Q: The target is a NUDIX domain-containing protein from Bacillales, possibly just one of its domains, with this sequence: MDAVFKTENIIFNYRVAGVWLYKKHVLLHREAKDFHWSLPGGRVKVGEDSQTAIQREFEEELGLKANVGKLIWSVENFFEYNRNKYHEIGFYYYILNVPEVFNSTGFYGKEGERLIYQWTPIEELPSMELYPEILKTEIKILPNESNHFIVKDV

The starting minibinder is: RRTIEELFALLEADPLNKDLANEFVAAVFQRLREIENGEDGGEGDPDEQAERTWDRFMAYQDLVAEAERQ

Modelled complex:
């Protein structure tokens, strides 16, 4: 069962995401019917630790046995989307793998055509609809020790 | 802490070592952060320093890719 619940107007969820870098590109994904990019990942399950969650999500979405590196960021993210307020906790891990296939063309994962994945040049991130927006600058210069961010759109 | 050059040499011999990989990645991004913040003591052109640091990182990834194919 996912670590998610809805109150009257606020959706709380807990997710993990991976920072996967290759040739000055980062892997991003979006809903096929949407234009909002984010790092690949998904919701943590109740009783599951965050490293296990990122491994499971990368296997489910990309068929990849993730080699999980250090925790890079912990993010409290407060935003509004489709008239719902979100309260999101996100843990972001470095991904040590090297991709077997690399190109800049969008592609689908193992869960079908709902999500589009794309290797995106890091230098182009500031011009993209990438969320949370701190990623536009922080991916370029990852910290030695994990950083904690509180991000409020609303 | 160990330098990027020292860690790269160790990774040439053991490219799939996760502890070395984590230390190397941390060293690379520490260096990139120092260059970006102007904290590196002025060792030449910052853009060239950043490019050399990225080149070393990509060279490490080439070692990993080759090792995984064997």
């Amino acid at each position: 069962m996912d670590a998610v619940f809805k109150t009257e107007n606020i959706i709380f969820n807990y997710r993990v995401a991976g920072v996967w870098l290759y040739k000055k590109h980062v892997l991003l994904h979006r809903e096929a019917k949407d234009f909002h990019w984010s790092l690949p990942g998904g919701r943590v399950k109740v009783g599951e630790d965050s490293q296990t969650a990122i491994q499971r999500e990368f296997e489910e979405e990309l068929g990849l046995k993730a080699n999980v590196g250090k925790l890079i960021w912990s993010v409290e993210n407060f935003f509004e989307y489709n008239r719902n307020k979100y309260h999101e906790i996100g843990f972001y891990y470095y991904i040590l793998n090297v991709p077997e296939v690399f190109n800049s063309t969008g592609f689908y994962g193992k869960e079908g055509e709902r999500l589009i994945y794309q290797w995106t040049p890091i230098e182009e991130l500031p011009s993209m609809e990438l969320y949370p927006e701190i990623l536009k600058t922080e991916i370029k210069i990852l910290p030695n020790e994990s950083n904690h961010f509180i991000v409020k759109d609303v | 802490r160990r330098t990027i050059e020292e860690l790269f040499a160790l990774l040439e011999a053991d490219p799939l070592n996760k502890d070395l990989a984590n230390e190397f990645v941390a060293a690379v991004f520490q260096r990139l952060r120092e260059i970006e913040n102007g904290e590196d003591g002025g060792e030449g052109d910052p853009d060239e320093q950043a490019e050399r640091t990225w080149d070393r990182f990509m060279a490490y990834q080439d070692l990993v890719a080759e090792a995984e194919r064997q």

A: All structures and outcomes here are computed predictions, not measurements.

Q: The first variant puts tyrosine in place of Phe57, which sits in the binder's third helix and grazes the target's Tyr94. What is the predicted net effect on binding?

A: A net loss, so the start remains the running best. Tyr57 brushes the target's Leu21 instead, while the binder's Lys18 slips off target Leu96 and its Phe29 off target Ile141. The added hydroxyl may shift how the helices settle.

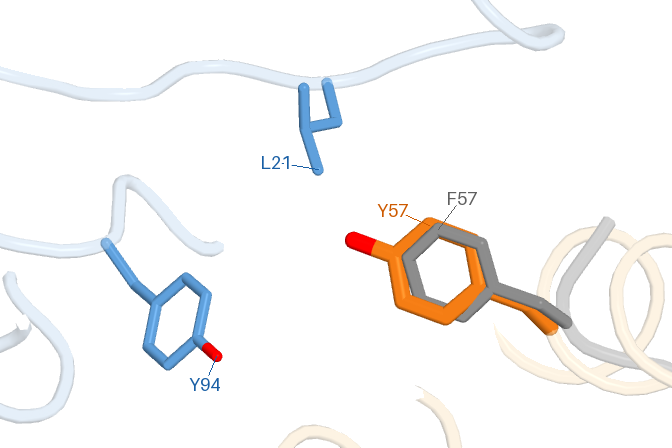
Tyrosine in place of Phe57 near target Leu21 and Tyr94, with the old side chain gray, the new one orange and target residues blue. Each close-up shows one of several predicted models, with close polar atoms joined by dashes; the text counts only contacts that most of the models share.

Q: Gln61, in the same helix, hydrogen-bonds to the backbone of the target's Leu21 and rests against its Tyr22 and Val98. How does tryptophan in place of Gln61 look for binding?

A: Poor; predicted binding deteriorates sharply, and no reliable bound arrangement emerges. The rigid indole is probably too bulky to stand in for a slender amide that reaches the target's backbone. Gln61 stays.

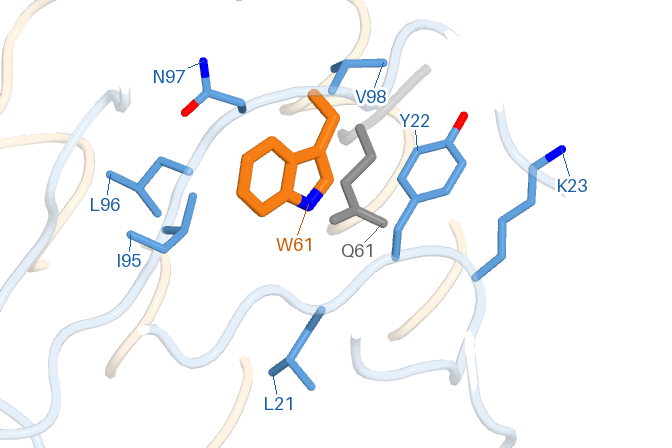
Tryptophan in place of Gln61, with target Leu21, Tyr22 and Val98.

Q: In the binder's second helix, Lys18 hydrogen-bonds to the backbone of target Val68, and both it and Ala21 lie against target Leu96. Evaluate asparagine in place of Lys18 with phenylalanine in place of Ala21: better, worse or equivalent?

A: A much worse binder, by prediction, with no dependable placement on the target. Asparagine may fall short of the backbone, or the ring may crowd Leu96, but their effects cannot be separated. Neither is kept.

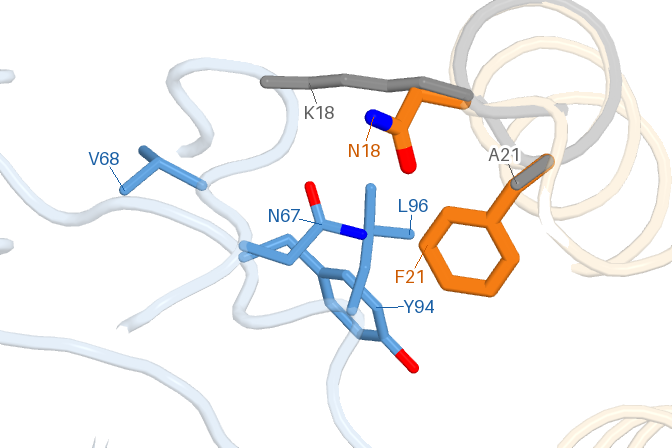
Asparagine in place of Lys18 and phenylalanine in place of Ala21, overlaid on the earlier design's pose beside target Val68 and Leu96.

Q: Further along that helix, Phe29 nestles among the target's Leu21, Lys140, Ile141 and Leu142, while Arg33 touches Ile141 and hydrogen-bonds to its backbone. With tyrosine in place of Phe29 and glutamine in place of Arg33, should we expect improvement?

A: No, expect a steep decline, and both are discarded. The bound position becomes uncertain. The pair brings a hydroxyl into a largely nonpolar patch and shortens a hydrogen-bond donor, and either could contribute.

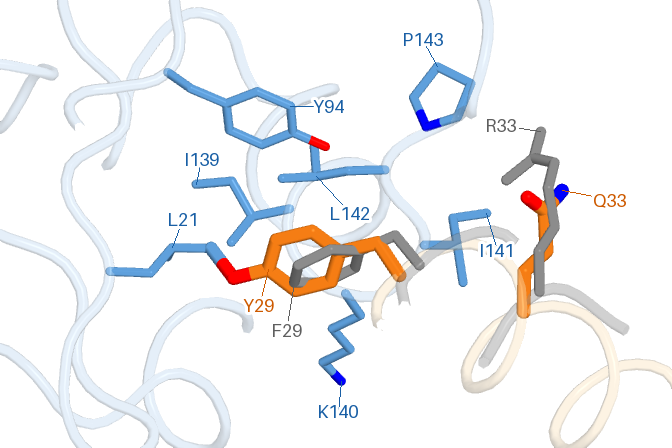
Tyrosine in place of Phe29 and glutamine in place of Arg33, with target Leu21, Lys140, Ile141 and Leu142.

Q: The binder's Gln30 leans on and hydrogen-bonds to Asn144 in a target loop. Is glutamate in place of Gln30 a gain-of-affinity substitution?

A: No, predicted affinity is essentially unchanged, so Gln30 remains. Glutamate only skims Asn144, and the binder's Glu36 loses its hold on target Ile141. Those contacts seem to contribute little here.

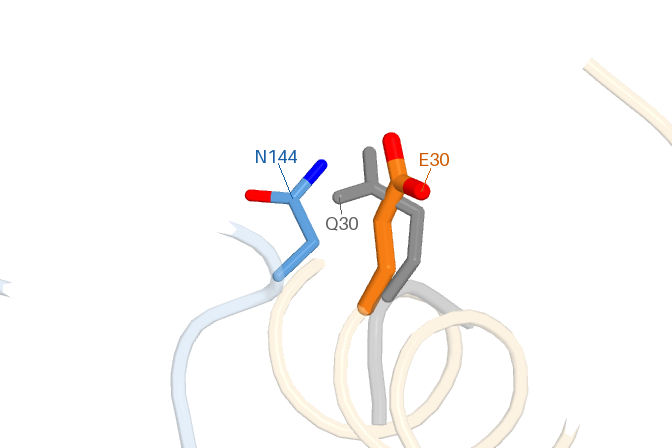
Glutamate in place of Gln30, beside target Asn144.

Q: Take alanine in place of Phe29, removing the ring that lies among target Leu21, Lys140, Ile141 and Leu142. Is this a worse binder than the running best?

A: Yes, it is predicted to bind far worse and is set aside. Ala29 reaches only Leu142. Some contacts form elsewhere, such as binder Trp54 with target Leu21, but the binder's Gln61 comes away from target Tyr22 and Val98. A methyl group probably leaves a gap that this rearrangement cannot make up for.

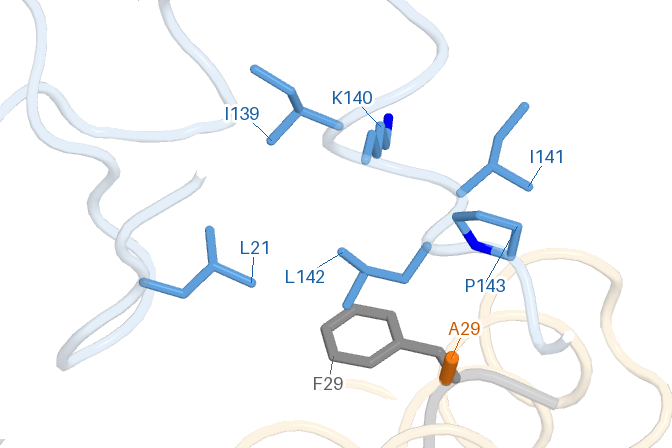
Alanine in place of Phe29, with target Leu21, Ile141 and Leu142.

Q: The binder's Leu32, a turn beyond Phe29, lightly touches target Lys140 and Ile141 at that same patch. What is the predicted net effect of asparagine in place of Phe29 with phenylalanine in place of Leu32?

A: A large net loss, without a trustworthy bound structure, so neither is retained. A ring at 32 apparently cannot replace the one at 29, though it could also be causing trouble of its own.

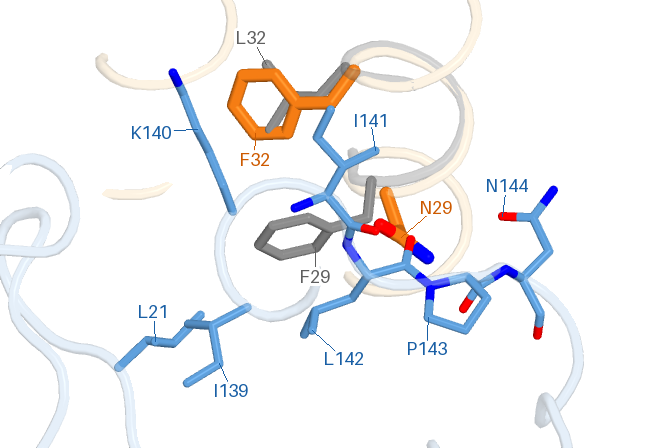
Asparagine in place of Phe29 and phenylalanine in place of Leu32, overlaid on the earlier design's pose near target Leu21, Lys140 and Ile141.

Q: How does glutamine in place of Phe29 look on its own, facing the target's Leu21, Ile141 and Leu142?

A: Poor; modelled binding falls steeply, and the binder finds no convincing placement. Glutamine has length, but its polar amide is probably a bad substitute for a flat hydrophobic ring among these side chains. Phe29 stays.

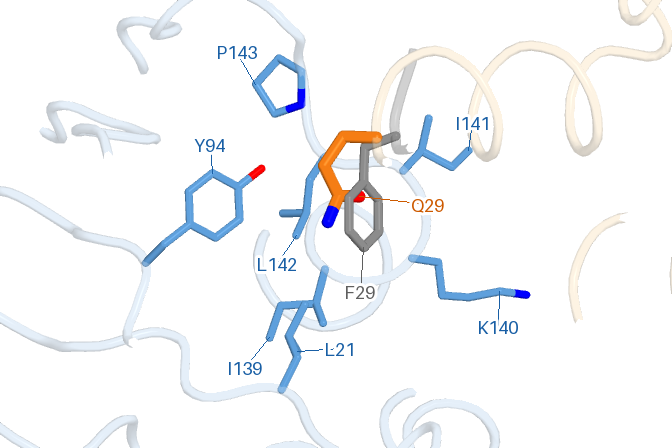
Glutamine in place of Phe29, with target Leu21, Ile141 and Leu142.

Q: Evaluate serine in place of Lys18, the binder residue that meets the target's Leu96 and Val68 backbone: better, worse or equivalent?

A: About equivalent in predicted binding, and the start is still the running best. Ser18 gives up those contacts but hydrogen-bonds to the target's Asn67, which may compensate in this design.

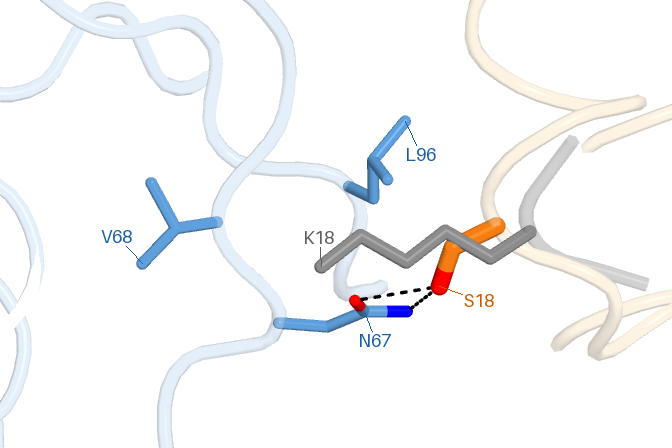
Serine in place of Lys18, with target Asn67, Val68 and Leu96.

Q: Asn22, in the binder's second helix, lies against Gly69 and Lys70 in a target loop. If we introduced leucine in place of Asn22, should we expect the binder to improve?

A: Yes, improvement is expected, and this becomes the running best. Leu22 keeps Gly69 and trades Lys70 for the target's Leu96, a natural partner for a nonpolar side chain. The binder's Lys18 also settles against target Asn67, while its Arg33 reaches target Pro143 and hydrogen-bonds to the Leu142 backbone. Better hydrophobic packing may seat the whole helix more snugly.

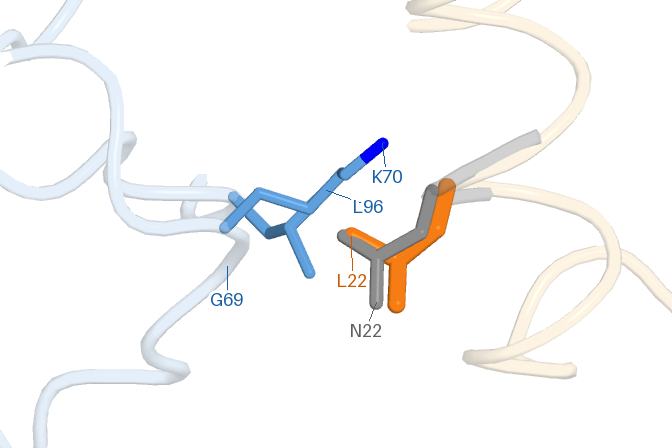
Leucine in place of Asn22, with target Gly69, Lys70 and Leu96.

Q: The binder's Ala26 just brushes target Asn144, and its Tyr60, in the third helix, brushes target Leu96. Is glutamate in place of Ala26 with phenylalanine in place of Tyr60 a gain-of-affinity change?

A: No, it reduces predicted affinity, and both are dropped. Glu26 rests against the target's Lys70 and forms a salt bridge with it, while Phe60 has no lasting target contact. These contacts do not clearly explain the decline, but a new salt bridge is evidently no guarantee of a gain.

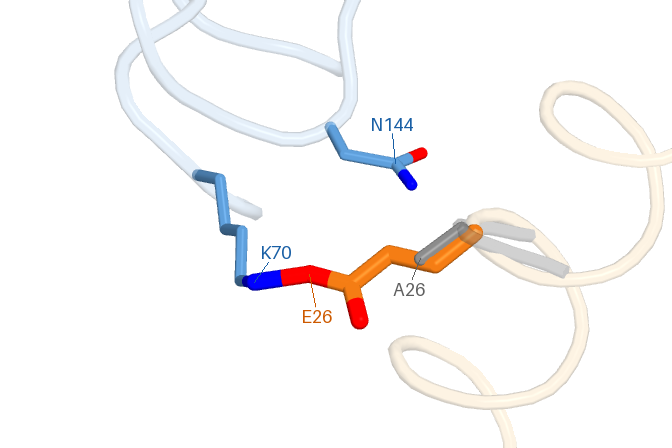
Glutamate in place of Ala26, with target Lys70 and Asn144.

Q: The binder's Val25 sits against Tyr94 on a target strand, and Phe29 now contacts target Leu21, Ile141 and Leu142. With methionine in place of Val25 and glutamate in place of Phe29, is the binder worse than the running best?

A: Yes, far worse in prediction, with no credible bound arrangement, and neither is carried forward. Burying a charge among nonpolar residues is likely costly, in line with the other losses at 29. Methionine's own effect remains unknown.

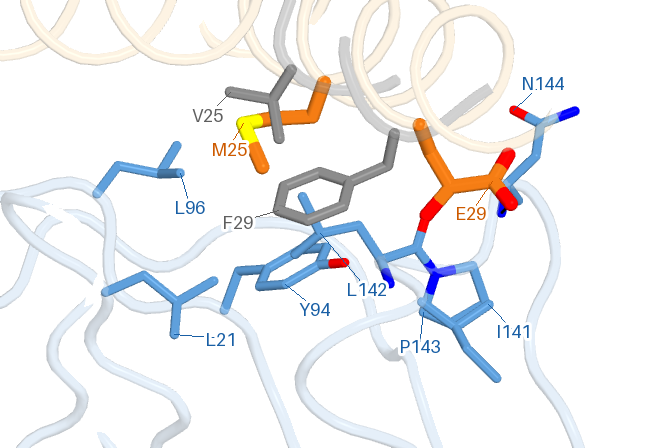
Methionine in place of Val25 and glutamate in place of Phe29, with target Leu21, Tyr94, Ile141 and Leu142.

Q: Binder Leu22 covers the target's Gly69 and Leu96, and binder Tyr60 grazes that same leucine. What is the predicted net effect of glutamine in place of Leu22 with lysine in place of Tyr60?

A: A large net loss, and where the binder sits is no longer clear. Both substitutions make the surroundings of Leu96 more polar, which may undo the packing there, though neither can be singled out. The running best is unchanged.

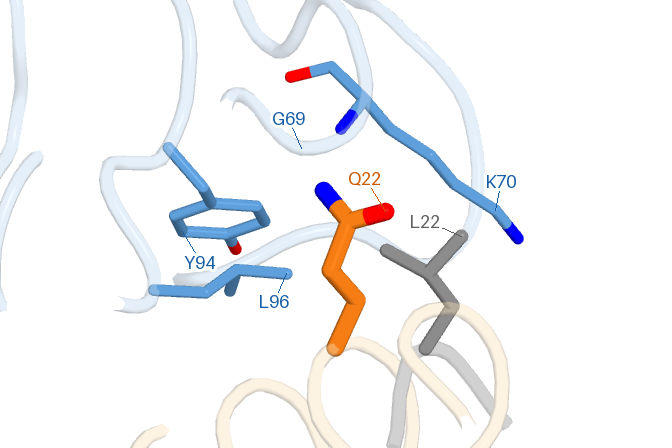
Glutamine in place of Leu22, with target Gly69, Lys70 and Leu96.

Q: With Leu22 present, the binder's Lys18 lies against target Asn67 and Leu96 and hydrogen-bonds to Asn67 and the Val68 backbone. How does serine in place of Lys18 look in this setting?

A: Poor; computed binding deteriorates greatly, so Lys18 stays. Ser18 merely skims target Gly69 and Leu96, without the Asn67 bond it made before. Further along, binder Gln30 loses its bond to target Asn144, and binder Arg33 lets go of the target's Leu142 backbone and Pro143. The seating favored by Leu22 may depend on lysine's reach, which would explain why a once neutral substitution now hurts.

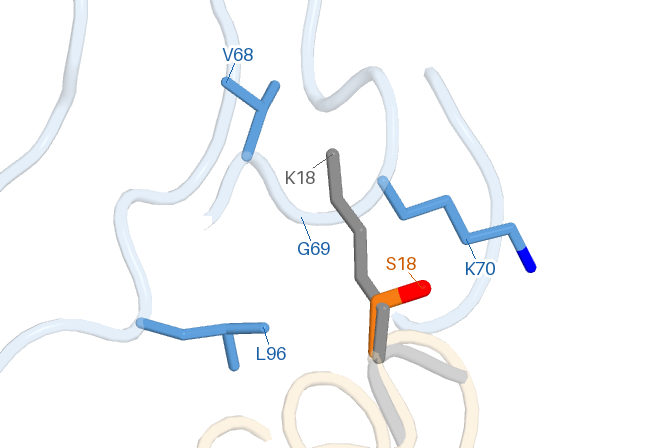
Serine in place of Lys18, with the earlier binder overlaid on the new pose near target Val68, Gly69 and Leu96.

Q: In the binder's third helix, Met58 rests against target Lys23 and Glu68 lightly touches target Val98. Evaluate aspartate in place of Met58 with glutamine in place of Glu68: better, worse or equivalent?

A: A better binder, as predicted, and both enter the running best. Asp58 still lies against Lys23, and Gln68 still only grazes Val98. The new salt bridge to Lys23 comes from the binder's unchanged Asp62, and Phe29 regains target Lys140. Extra negative charge plausibly suits the target's Lys23 and Lys24 loop, but neither substitution can take the credit alone.

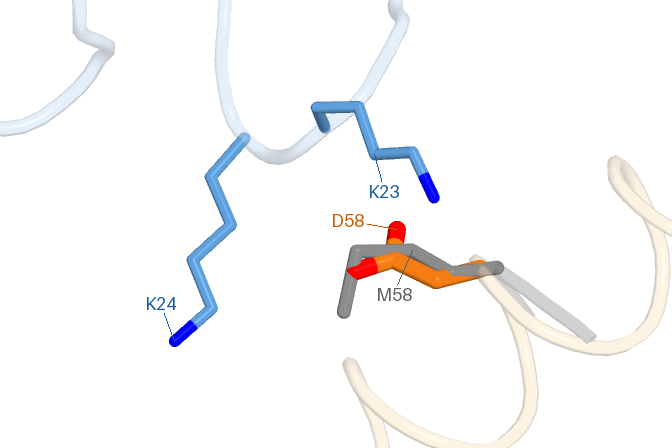
Aspartate in place of Met58, with target Lys23 and Lys24.

Q: Phe29 again touches target Leu21, Lys140, Ile141 and Leu142. If we introduced only tyrosine in place of Phe29, should we expect improvement?

A: No, expect a decline, though a milder one than with alanine or glutamine. Tyr29 keeps Leu21, Ile141 and Leu142 but loses Lys140, and binder Trp54 parts from target Ile122. The ring probably preserves most of the packing while the hydroxyl disturbs the fit. Phenylalanine is retained.

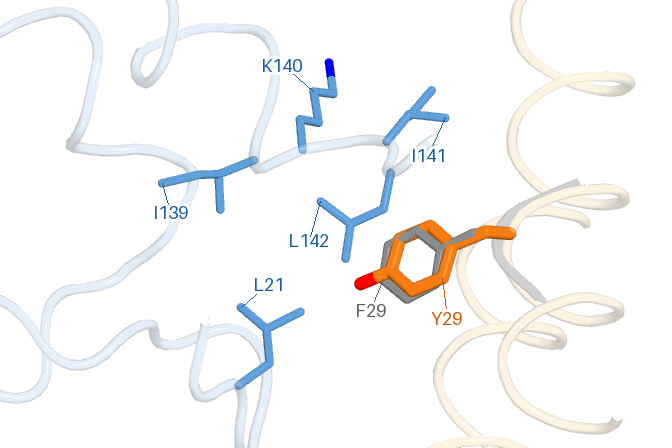
Tyrosine in place of Phe29, with target Leu21, Lys140, Ile141 and Leu142.

Q: The binder's Leu32 makes only glancing contact with target Lys140 and Ile141. Is alanine in place of Leu32 a gain-of-affinity substitution?

A: No, it greatly reduces predicted affinity and is not kept. Ala32 makes no steady contact, and the binder's Phe29 leaves target Leu21, Lys140 and Ile141 while picking up Tyr94. Leucine may brace that ring in position, so a residue can matter while hardly touching the target.

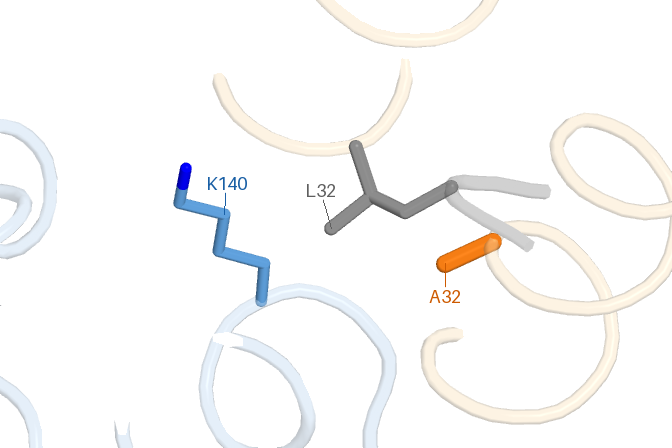
Alanine in place of Leu32, near target Lys140.

Q: Which design is best overall?

A: The one with leucine in place of Asn22, aspartate in place of Met58 and glutamine in place of Glu68. It is predicted to bind far better than the start, with a confidently modelled interface.

Its sequence is: RRTIEELFALLEADPLNKDLALEFVAAVFQRLREIENGEDGGEGDPDEQAERTWDRFDAYQDLVAEAQRQ

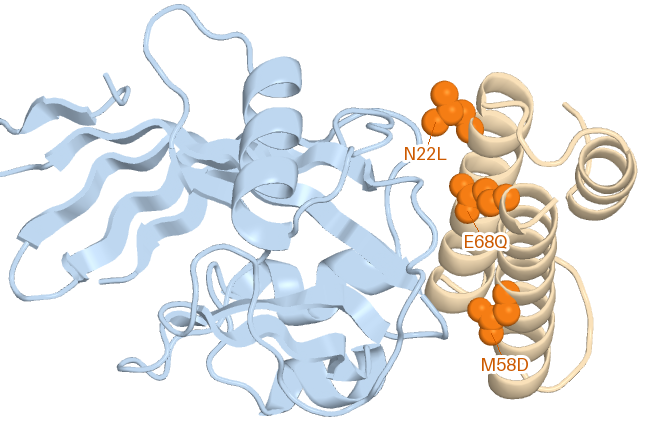
The final complex, with the target pale blue, the binder pale orange and side chains that differ from the start as orange spheres.

Q: What does this target want from a binder?

A: The predictions favor phenylalanine at binder position 29, against the target's Leu21 and Lys140 to Leu142, with leucine at 32 apparently supporting it. They favor leucine at 22 over target Gly69 and Leu96, accompanied by a long lysine at 18 bonding to target Asn67 and the Val68 backbone. In the third helix, they favor glutamine at 61 reaching the target's Leu21 backbone, and aspartates at 58 and 62 beside target Lys23, although Asp58 is only seen together with Gln68.

Other binder residues complete the modelled interface without being tested singly: Val25 on target Tyr94, Arg33 along the target's Ile141 to Asn144 loop, Trp54 on target Lys24 and Ile122, Val64 on target Val98, and Glu36 and Glu51 paired with target Lys140 and Lys24 respectively. Position 30 accepts glutamine or glutamate in the starting design.

The predictions disfavor small, polar or charged side chains at 29, tyrosine at 29 or 57, tryptophan at 61, alanine at 32, and serine at 18 once Leu22 is present.